The target is large ribosomal subunit protein uL6m from Marchantia polymorpha.

Target sequence: MEAKFFCFLEIIGVGYKASTNAQGSILYLKLGFSHEIRLQVTPSVRVFCLKPNLICCTGMDHQKVTQFAAIVKSCKPPEVYKGKGIQYRNEIIHKKQGKKK

Starting antibody Fv, numbered sequentially along each chain: VH: EVQLVQSGAEVKKPGSSVKVSCKASGYTFELHFISWVRQAPGQGLEWMGEILPIRDLTYYAQKFQGRVTITADESTSTAYMELSSLRSEDTAVYYCARVSQGSSGRLDYWGQGTLVTVSS VL: NFMLTQPHSVSESPGKTVTISCTRSSGSIEDDDVQWYQQRPGSAPTTVIYRNNQRPSGVPDRFSGSIDSSSNSASLTISGLKTEDEADYYCQSYDINVNVTVFGGGTKLTVL

Here is the predicted structure of the unmutated complex.
Amino acid sequence: MEAKFFCFLEIIGVGYKASTNAQGSILYLKLGFSHEIRLQVTPSVRVFCLKPNLICCTGMDHQKVTQFAAIVKSCKPPEVYKGKGIQYRNEIIHKKQGKKK
Amino acid sequence: EVQLVQSGAEVKKPGSSVKVSCKASGYTFELHFISWVRQAPGQGLEWMGEILPIRDLTYYAQKFQGRVTITADESTSTAYMELSSLRSEDTAVYYCARVSQGSSGRLDYWGQGTLVTVSS
Amino acid sequence: NFMLTQPHSVSESPGKTVTISCTRSSGSIEDDDVQWYQQRPGSAPTTVIYRNNQRPSGVPDRFSGSIDSSSNSASLTISGLKTEDEADYYCQSYDINVNVTVFGGGTKLTVL
């Protein structure tokens, strides 16, 4: 049984935001560094920005989705005192209709 | 094509509630925020709140906190806005609108509007 | 937390250029993208500008948008003004800090 996986990340911080190119193949992150971070999206994963501070990573392969999400989070892990950075929010699994077991 | 089709006009008495529906088609319903925006006669646009159906994630304007409830039913691709304790100043056209994916927060497709009249 | 302030009305003659301002009360206009909507009487709004200066497909290139950090404002500019441009115009941003959509108060454009 295959399922589609969704992983949600939130960006916390004034002026921090995310965007993608038209194809959704590059994720751009403004995280307070002197430069914008550009991430090539893994071929088996799709990414979209639902809001400037809310990123969704999705795909059919759970490990690939979570691996890409971890790469995104590693760009700016949450700070201990102010909480600024990229944080996991939740994971949703949508199972395809089909053979049950 | 993307369409948002809203329920018909309603006339309500003060103190009652109204529930307006917004049926979406032509896109993946659960992956877009749906915003609710109202407009009183002769007045500007007023954002009320929004929902992301896949997460059941809602945000509300402070003015409406406690009076508005926004829900979504993925199986029917329909969003709902319920406003309680109605007053005459709640007379308005109520719109649903889809939030585009991307970084802008743009409301790219709008329903036709639902007139809610609150009178005694 | 921030407000967007627009003039209540503007007017100009056909063929001329009009600019509608949208001033942000706190934080930088650069922090959150500005959208512009056109609303004709009896109709739902439609997007004429998004992400400060982008035109949706089908919007004429005589519509343009800009932001100005020094005045902390956005502007919608309509050149070659036509009578069908007579409408209400709203600016809009998303306040990321409190997760709310903010509209300006609206500007009635009259084409004389």

All structures and binding effects described here are computed, not measured.

## Mutant 1

What does heavy-chain E30H + I54S do to the starting design, our first template?

The mutant is predicted to bind worse and is dropped. In CDR-H2, Ile54 lies against the target's Phe6, Phe8, Ile92 and His94, whereas serine only grazes Phe8 and Lys101. Neighboring heavy-chain Arg55 also loses its hydrogen bond to target Asn90. Position 30 makes only marginal contact either way, so lost hydrophobic packing is the likelier cause.

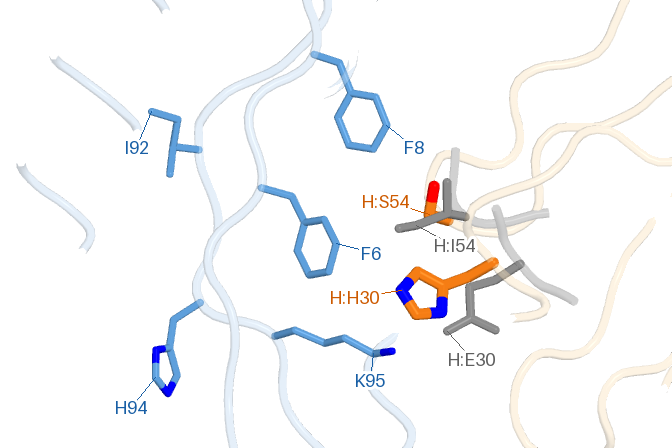
Heavy-chain E30H + I54S near target Phe6, Phe8, Ile92 and His94, with old side chains gray, new ones orange and target residues blue. The close-ups each come from a single predicted structure, whose polar contacts are dashed; the text goes by what most predictions agree on, which may be fewer bonds.

## Mutant 2

How does light-chain Y94D + T101W, in CDR-L3, fare?

Predicted binding is about the same, so the template stays. Tyr94 rests against target Lys51 and Pro52, and aspartate replaces that packing with a salt bridge to Lys51, perhaps an even trade. Trp101 only brushes the lysine, while light-chain Ile96 gains a backbone hydrogen bond to target Asn53.

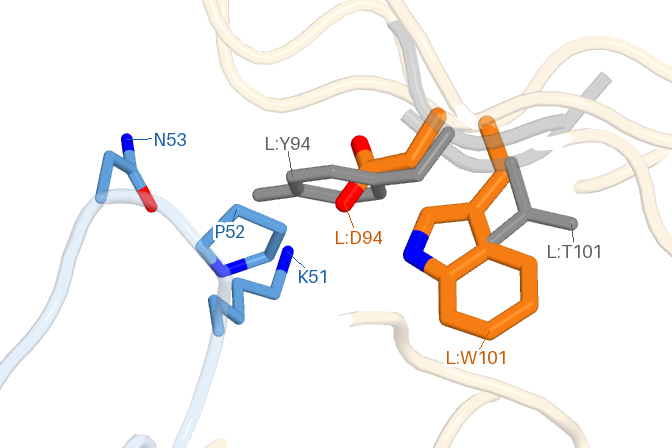
Light-chain Y94D + T101W beside target Lys51, Pro52 and Asn53.

## Mutant 3

What follows from heavy-chain L52K + light-chain D33Y?

The pair is computed to be strongly unfavorable. In the template, Leu52 of CDR-H2 meets target Leu50, and Asp33 of CDR-L1 has no stable contact. The mutant cannot be placed reliably on the target, so its contacts are unknown. Putting a charge into a hydrophobic contact is one plausible cost.

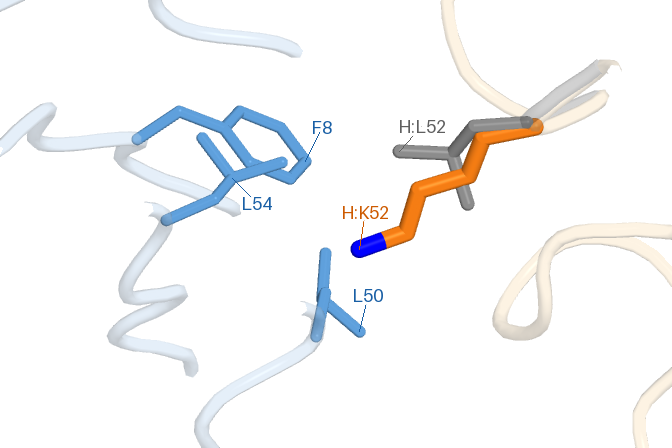
Heavy-chain L52K, overlaid on the template's pose, with target Phe8, Leu50 and Leu54.

## Mutant 4

Does heavy-chain R55L + Q101S change the prediction?

Affinity is expected to stay much the same, and neither edit is kept. Leu55 retains arginine's packing with target Phe8 and Asn90 but not its hydrogen bond. In CDR-H3, Ser101 gives up glutamine's close fit against target Phe48 and Leu50. Gains nearby may compensate: heavy-chain Leu57 reaches target Arg89, and heavy-chain Ser103 bonds to the target backbone at Ala18 and Cys49, taking over the latter bond from its neighbor Gly102.

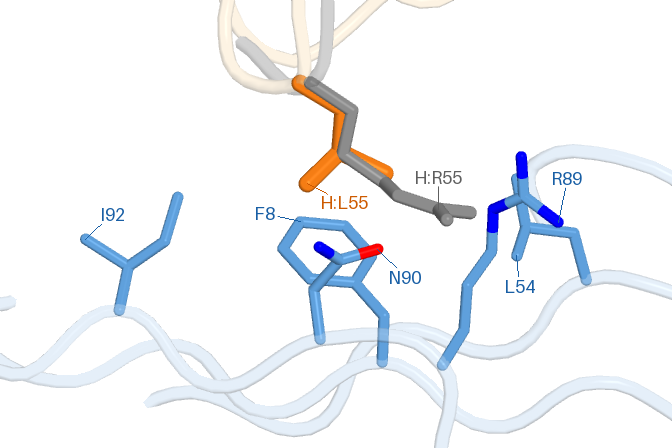
Heavy-chain R55L near target Phe8, Arg89 and Asn90.

## Mutant 5

What is the effect of heavy-chain R106T + light-chain I96T?

This mutant is predicted to bind better and becomes the template. In CDR-L3, Ile96 leans on target Pro52 and Asn53, while Thr96 concentrates on Asn53 and adds a backbone hydrogen bond. Position 106 in CDR-H3 has no stable target contact with either residue.

Elsewhere, light-chain Asp33 gains a salt bridge to target Lys17, light-chain Asp31 meets target Gly15, and heavy-chain Val99 meets target Lys51. The benefit may come from the loops settling differently, through either edit.

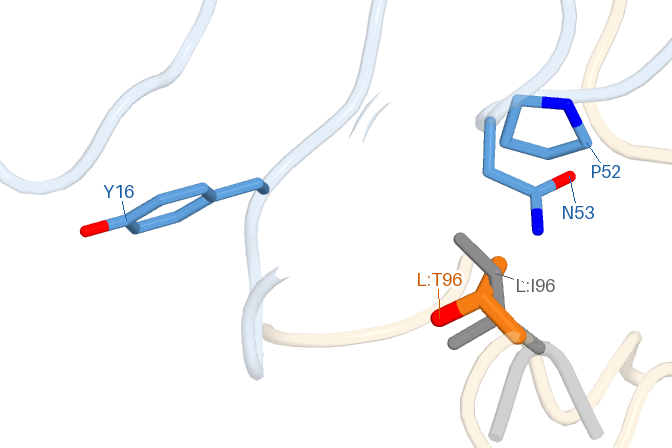
Light-chain I96T with target Tyr16, Pro52 and Asn53.

## Mutant 6

How does heavy-chain I54E + G102S compare with this template?

It is expected to reduce affinity. Of isoleucine's target partners Phe6, Phe8 and Ile92, glutamate keeps only Phe8, and heavy-chain Arg55 loses its bond to target Asn90. In CDR-H3, Ser102 forfeits glycine's backbone hydrogen bond with target Cys49. Either edit could matter, but both polar replacements of Ile54 shrink its contact with this hydrophobic patch.

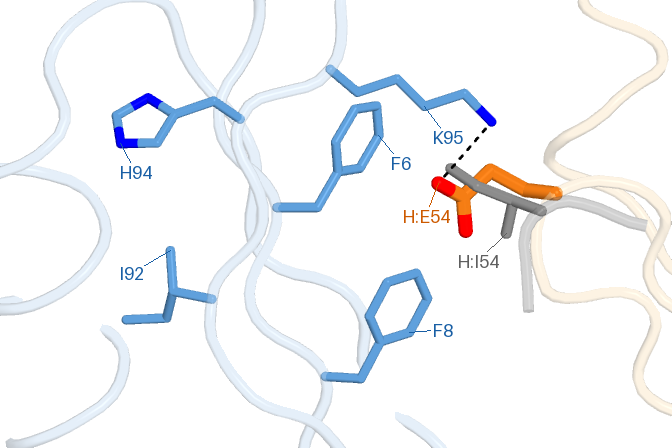
Heavy-chain I54E facing target Phe6, Phe8 and Ile92.

## Mutant 7

What happens with heavy-chain L31Y + light-chain Y94Q?

The mutant is predicted to bind far worse. In the template, Leu31 of CDR-H1 sits against target Phe6, and Tyr94 against target Lys51 and Pro52. No dependable model of the new complex emerges, so contacts cannot explain the loss.

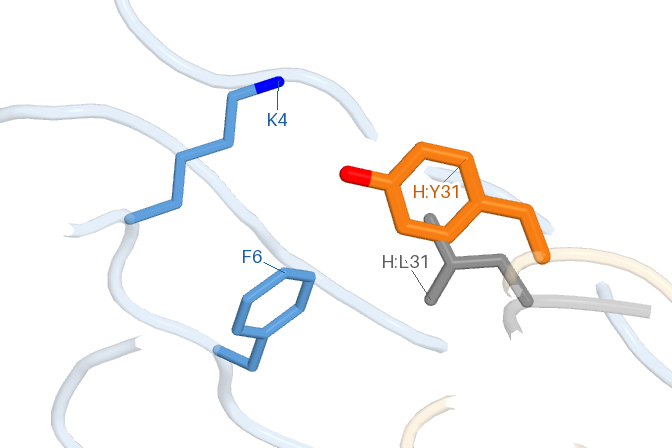
Heavy-chain L31Y near target Lys4 and Phe6.

## Mutant 8

Where does heavy-chain R55D + light-chain T96I lead?

The combination is computed to be unfavorable. Asp55 still hydrogen-bonds to target Asn90 but lacks arginine's packing against Phe8, Asn90 and Ile92, suggesting that the bond alone is not enough. Restoring Ile96 removes the backbone bond to target Asn53. The binder also shifts, losing the packing that heavy-chain Val99 and light-chain Asp31 gained in mutant 5.

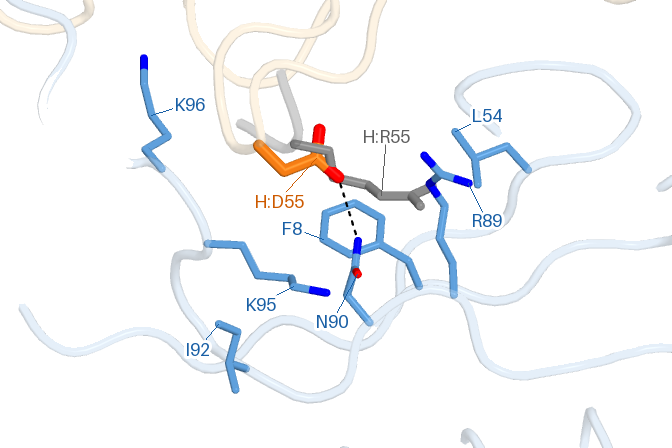
Heavy-chain R55D with target Phe8, Asn90 and Ile92.

## Mutant 9

How does the design respond to heavy-chain L31I + L52F?

These edits are expected to reduce affinity sharply. Ile31 keeps target Phe6 and adds Phe48, while Phe52 keeps target Leu50 and adds Phe8. Elsewhere, contacts with target Arg89 appear, but packing at His94 and Gly15 and the hydrogen bond to Asn90 vanish. This exchange does not readily explain so large a drop, though the new shapes may fit poorly despite touching more residues.

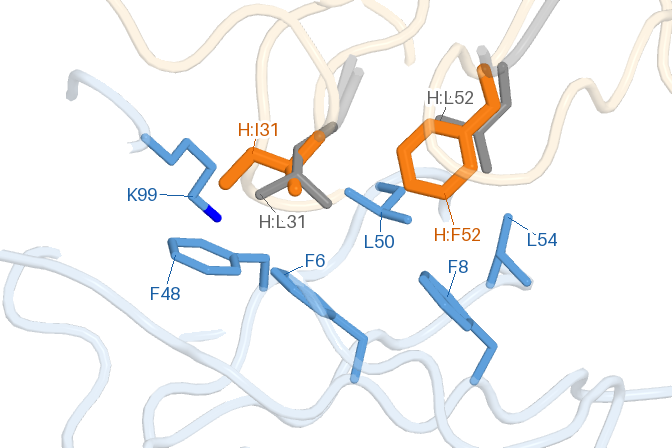
Heavy-chain L31I + L52F among target Phe6, Phe8, Phe48 and Leu50.

## Mutant 10

What comes of heavy-chain G26P + R55L?

The pair is computed to be favorable, and both edits enter the template. Leu55 lies against target Phe8 and Asn90, without arginine's hydrogen bond or Ile92 contact. Heavy-chain Leu57 now meets target Arg89, and heavy-chain Glu74 forms a salt bridge with target Lys95.

Position 26 has no stable target contact, although proline may stiffen CDR-H1. Since R55L + Q101S was neutral, either proline helps here or Q101S masked a benefit there, and the templates also differ.

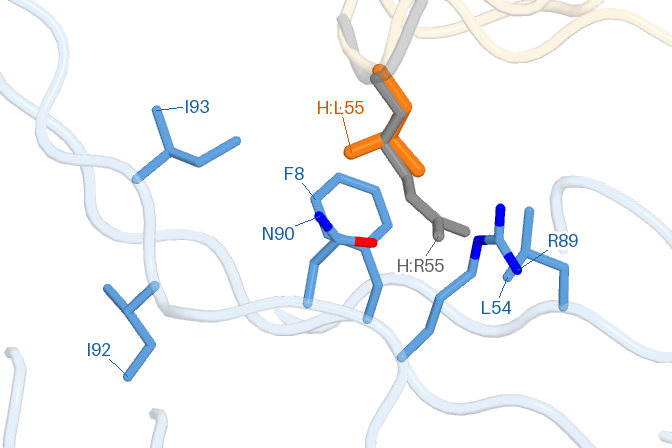
Heavy-chain R55L beside target Phe8, Arg89, Asn90 and Ile92.

## Mutant 11

What does heavy-chain L31F + L57N do?

It is predicted to bind much worse. Phe31 contacts target Phe6 as leucine does, and Asn57 in CDR-H2 swaps packing against target Arg89 for a hydrogen bond. The contacts offer little explanation, but another setback involving Leu31 suggests that this site is sensitive to shape.

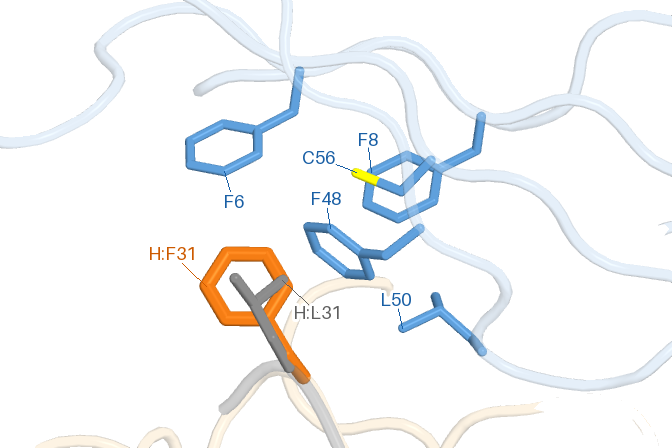
Heavy-chain L31F near target Phe6, Phe8 and Phe48.

## Mutant 12

Does heavy-chain L31I + light-chain T96S make a difference?

The edits are computed to be unfavorable. Both preserve their local contacts, Ile31 with target Phe6 and Ser96 with target Asn53. However, light-chain Asp33 loses its salt bridge to target Lys17, and packing by heavy-chain Val99 and light-chain Asp31 disappears. These indirect losses may outweigh new contacts with target Pro52 and Lys17.

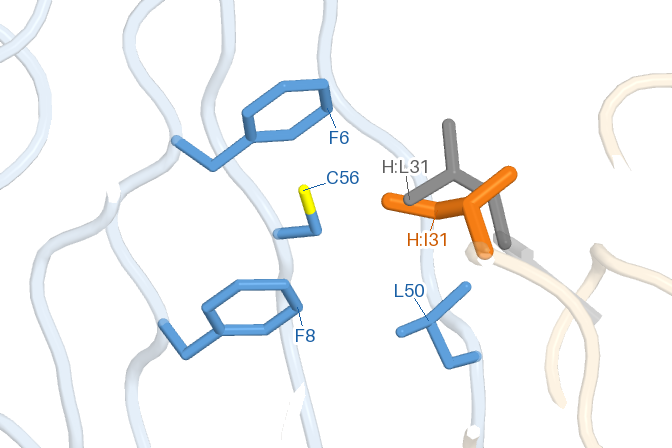
Heavy-chain L31I with target Phe6, Phe8 and Leu50.

## Mutant 13

And what of heavy-chain L31I + E50S?

This mutant is predicted to bind worse. Glu50 in CDR-H2 forms a salt bridge with target Lys51, whereas the short, neutral serine has no lasting contact. Ile31 touches target Phe6 and now Phe48. Losing the charge pair is a plausible cost, but every mutant carrying L31I has fallen behind, so the causes cannot be separated.

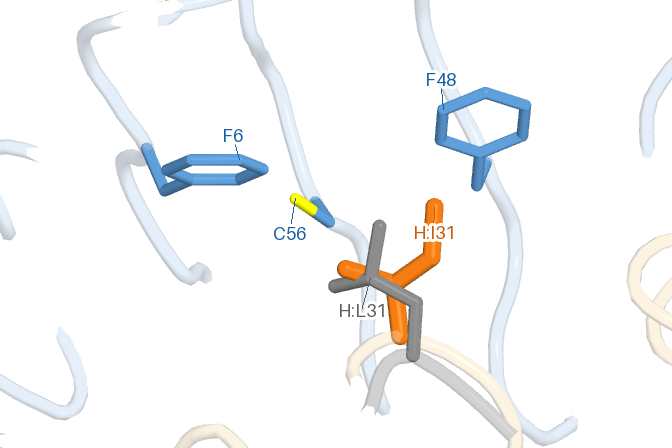
Heavy-chain L31I beside target Phe6, Phe48 and Cys56.

## Mutant 14

How do the charge edits heavy-chain E30R + S103D play out?

They are computed to be roughly neutral and are not kept. Target Lys95 loses its salt bridges with heavy-chain Glu30 and Glu74. In return, Arg30 rests on target Phe6, and Asp103 meets target Ser19 where serine only skimmed Cys49 and Pro52. The new packing may offset the bridges, or those bridges may contribute little.

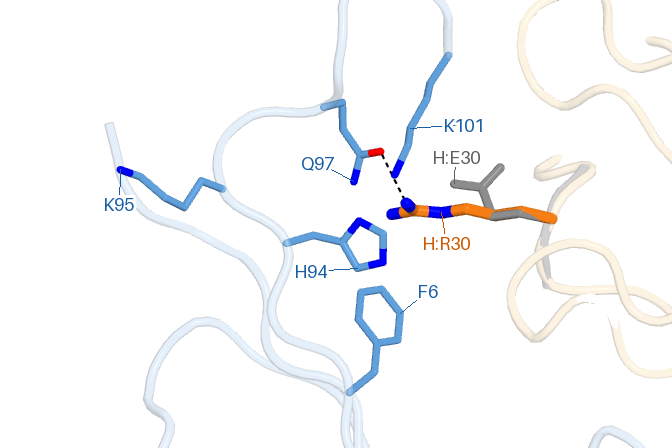
Heavy-chain E30R near target Phe6, His94 and Lys95.

## Mutant 15

What results from light-chain Y94N + T96Y?

Predicted binding hardly changes, and the template stands. Asn94 loses tyrosine's hydrogen bond to target Lys51 and its packing with Lys51 and Pro52. As the binder shifts, Tyr96 covers both residues and retains the backbone bond to target Asn53. One aromatic ring seems able to stand in for the other.

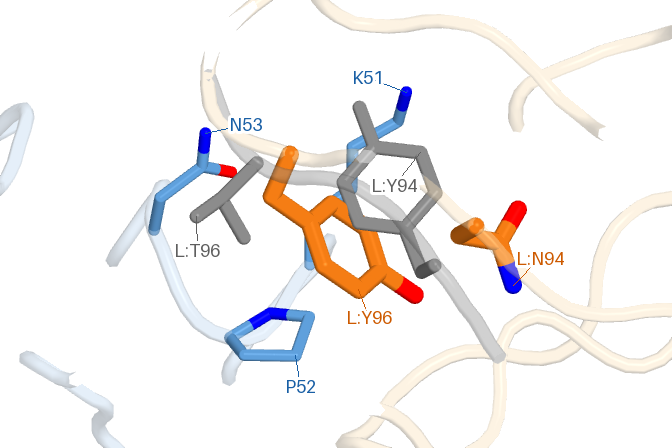
Light-chain Y94N + T96Y with target Lys51, Pro52 and Asn53.

## Mutant 16

How does heavy-chain L57D + light-chain D31Y turn out?

Affinity is expected to be about unchanged, so neither edit is adopted. Asp57 replaces packing against target Arg89 with a salt bridge, and Tyr31 in CDR-L1 extends its contact from target Gly15 to Val14 as well. Heavy-chain Glu74 loses its bridge to target Lys95, and the changes appear to balance.

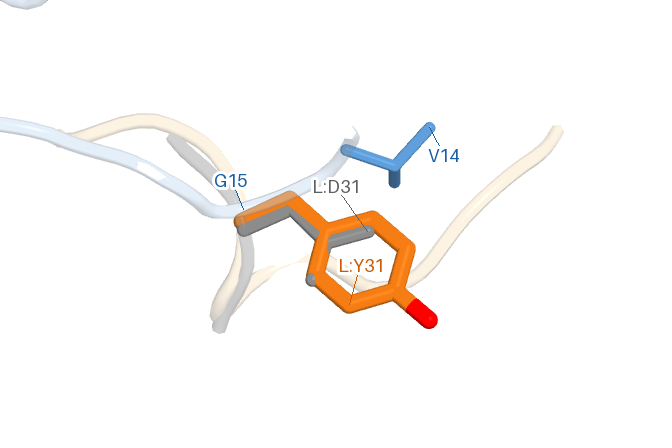
Light-chain D31Y next to target Val14 and Gly15.

## Mutant 17

What is the effect of heavy-chain H32Y + G105W?

The pair is expected to enhance affinity and joins the template. In CDR-H3, Gly105 scarcely reaches target Pro52, but tryptophan spreads across Ser19, Cys49, Lys51 and Pro52 and hydrogen-bonds to the Cys49 backbone. Heavy-chain Gly102 adds a backbone bond with target Thr20, although heavy-chain Val99 and Glu74 lose their contacts.

Position 32 has no stable target contact before or after. Tryptophan filling unused space is therefore the likelier explanation, though it is not tested alone.

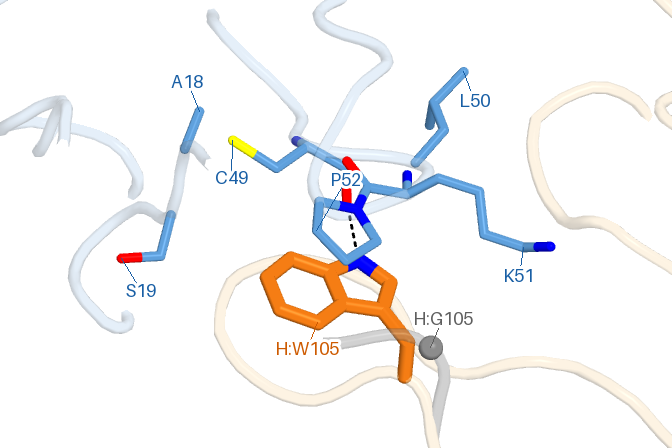
Heavy-chain G105W among target Ser19, Cys49, Lys51 and Pro52.

## What the predictions favor

Mutant 17 is the best design overall and is predicted to bind far better than the start. It carries heavy-chain G26P + H32Y + R55L + G105W + R106T and light-chain I96T.

Final sequence: VH: EVQLVQSGAEVKKPGSSVKVSCKASPYTFELYFISWVRQAPGQGLEWMGEILPILDLTYYAQKFQGRVTITADESTSTAYMELSSLRSEDTAVYYCARVSQGSSWTLDYWGQGTLVTVSS VL: NFMLTQPHSVSESPGKTVTISCTRSSGSIEDDDVQWYQQRPGSAPTTVIYRNNQRPSGVPDRFSGSIDSSSNSASLTISGLKTEDEADYYCQSYDTNVNVTVFGGGTKLTVL

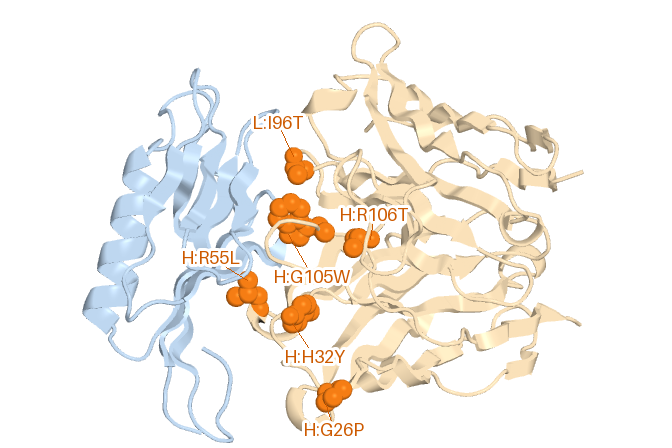
The whole final complex, with the target pale blue, the binder pale orange and side chains that differ from the start as orange spheres.

The predictions favor hydrophobic side chains against the target's strands: heavy-chain Leu52 on target Leu50, Ile54 on target Phe6 and Phe8, and Leu55 on target Phe8, Asn90 and Ile92. Heavy-chain Gln101 covers target Phe48 and Leu50, while target Arg89 appears to accept leucine or aspartate at heavy-chain position 57.

Around target Lys51, they favor an acid with aromatic neighbors: heavy-chain Glu50, Phe33 and Trp105, and light-chain Tyr94, which seems replaceable when other contacts compensate. Polar contacts complete the site. Heavy-chain Gly102 pairs with the target backbone, light-chain Thr96 and Asn99 hydrogen-bond to target Asn53, and light-chain Asp33 bridges to target Lys17.

In the heavy chain, the predictions argue against replacing Leu31, removing the acid at 50, or placing lysine or phenylalanine at 52, polar residues at 54 or aspartate at 55. Because every edit was tried with a partner, each of these preferences remains an inference.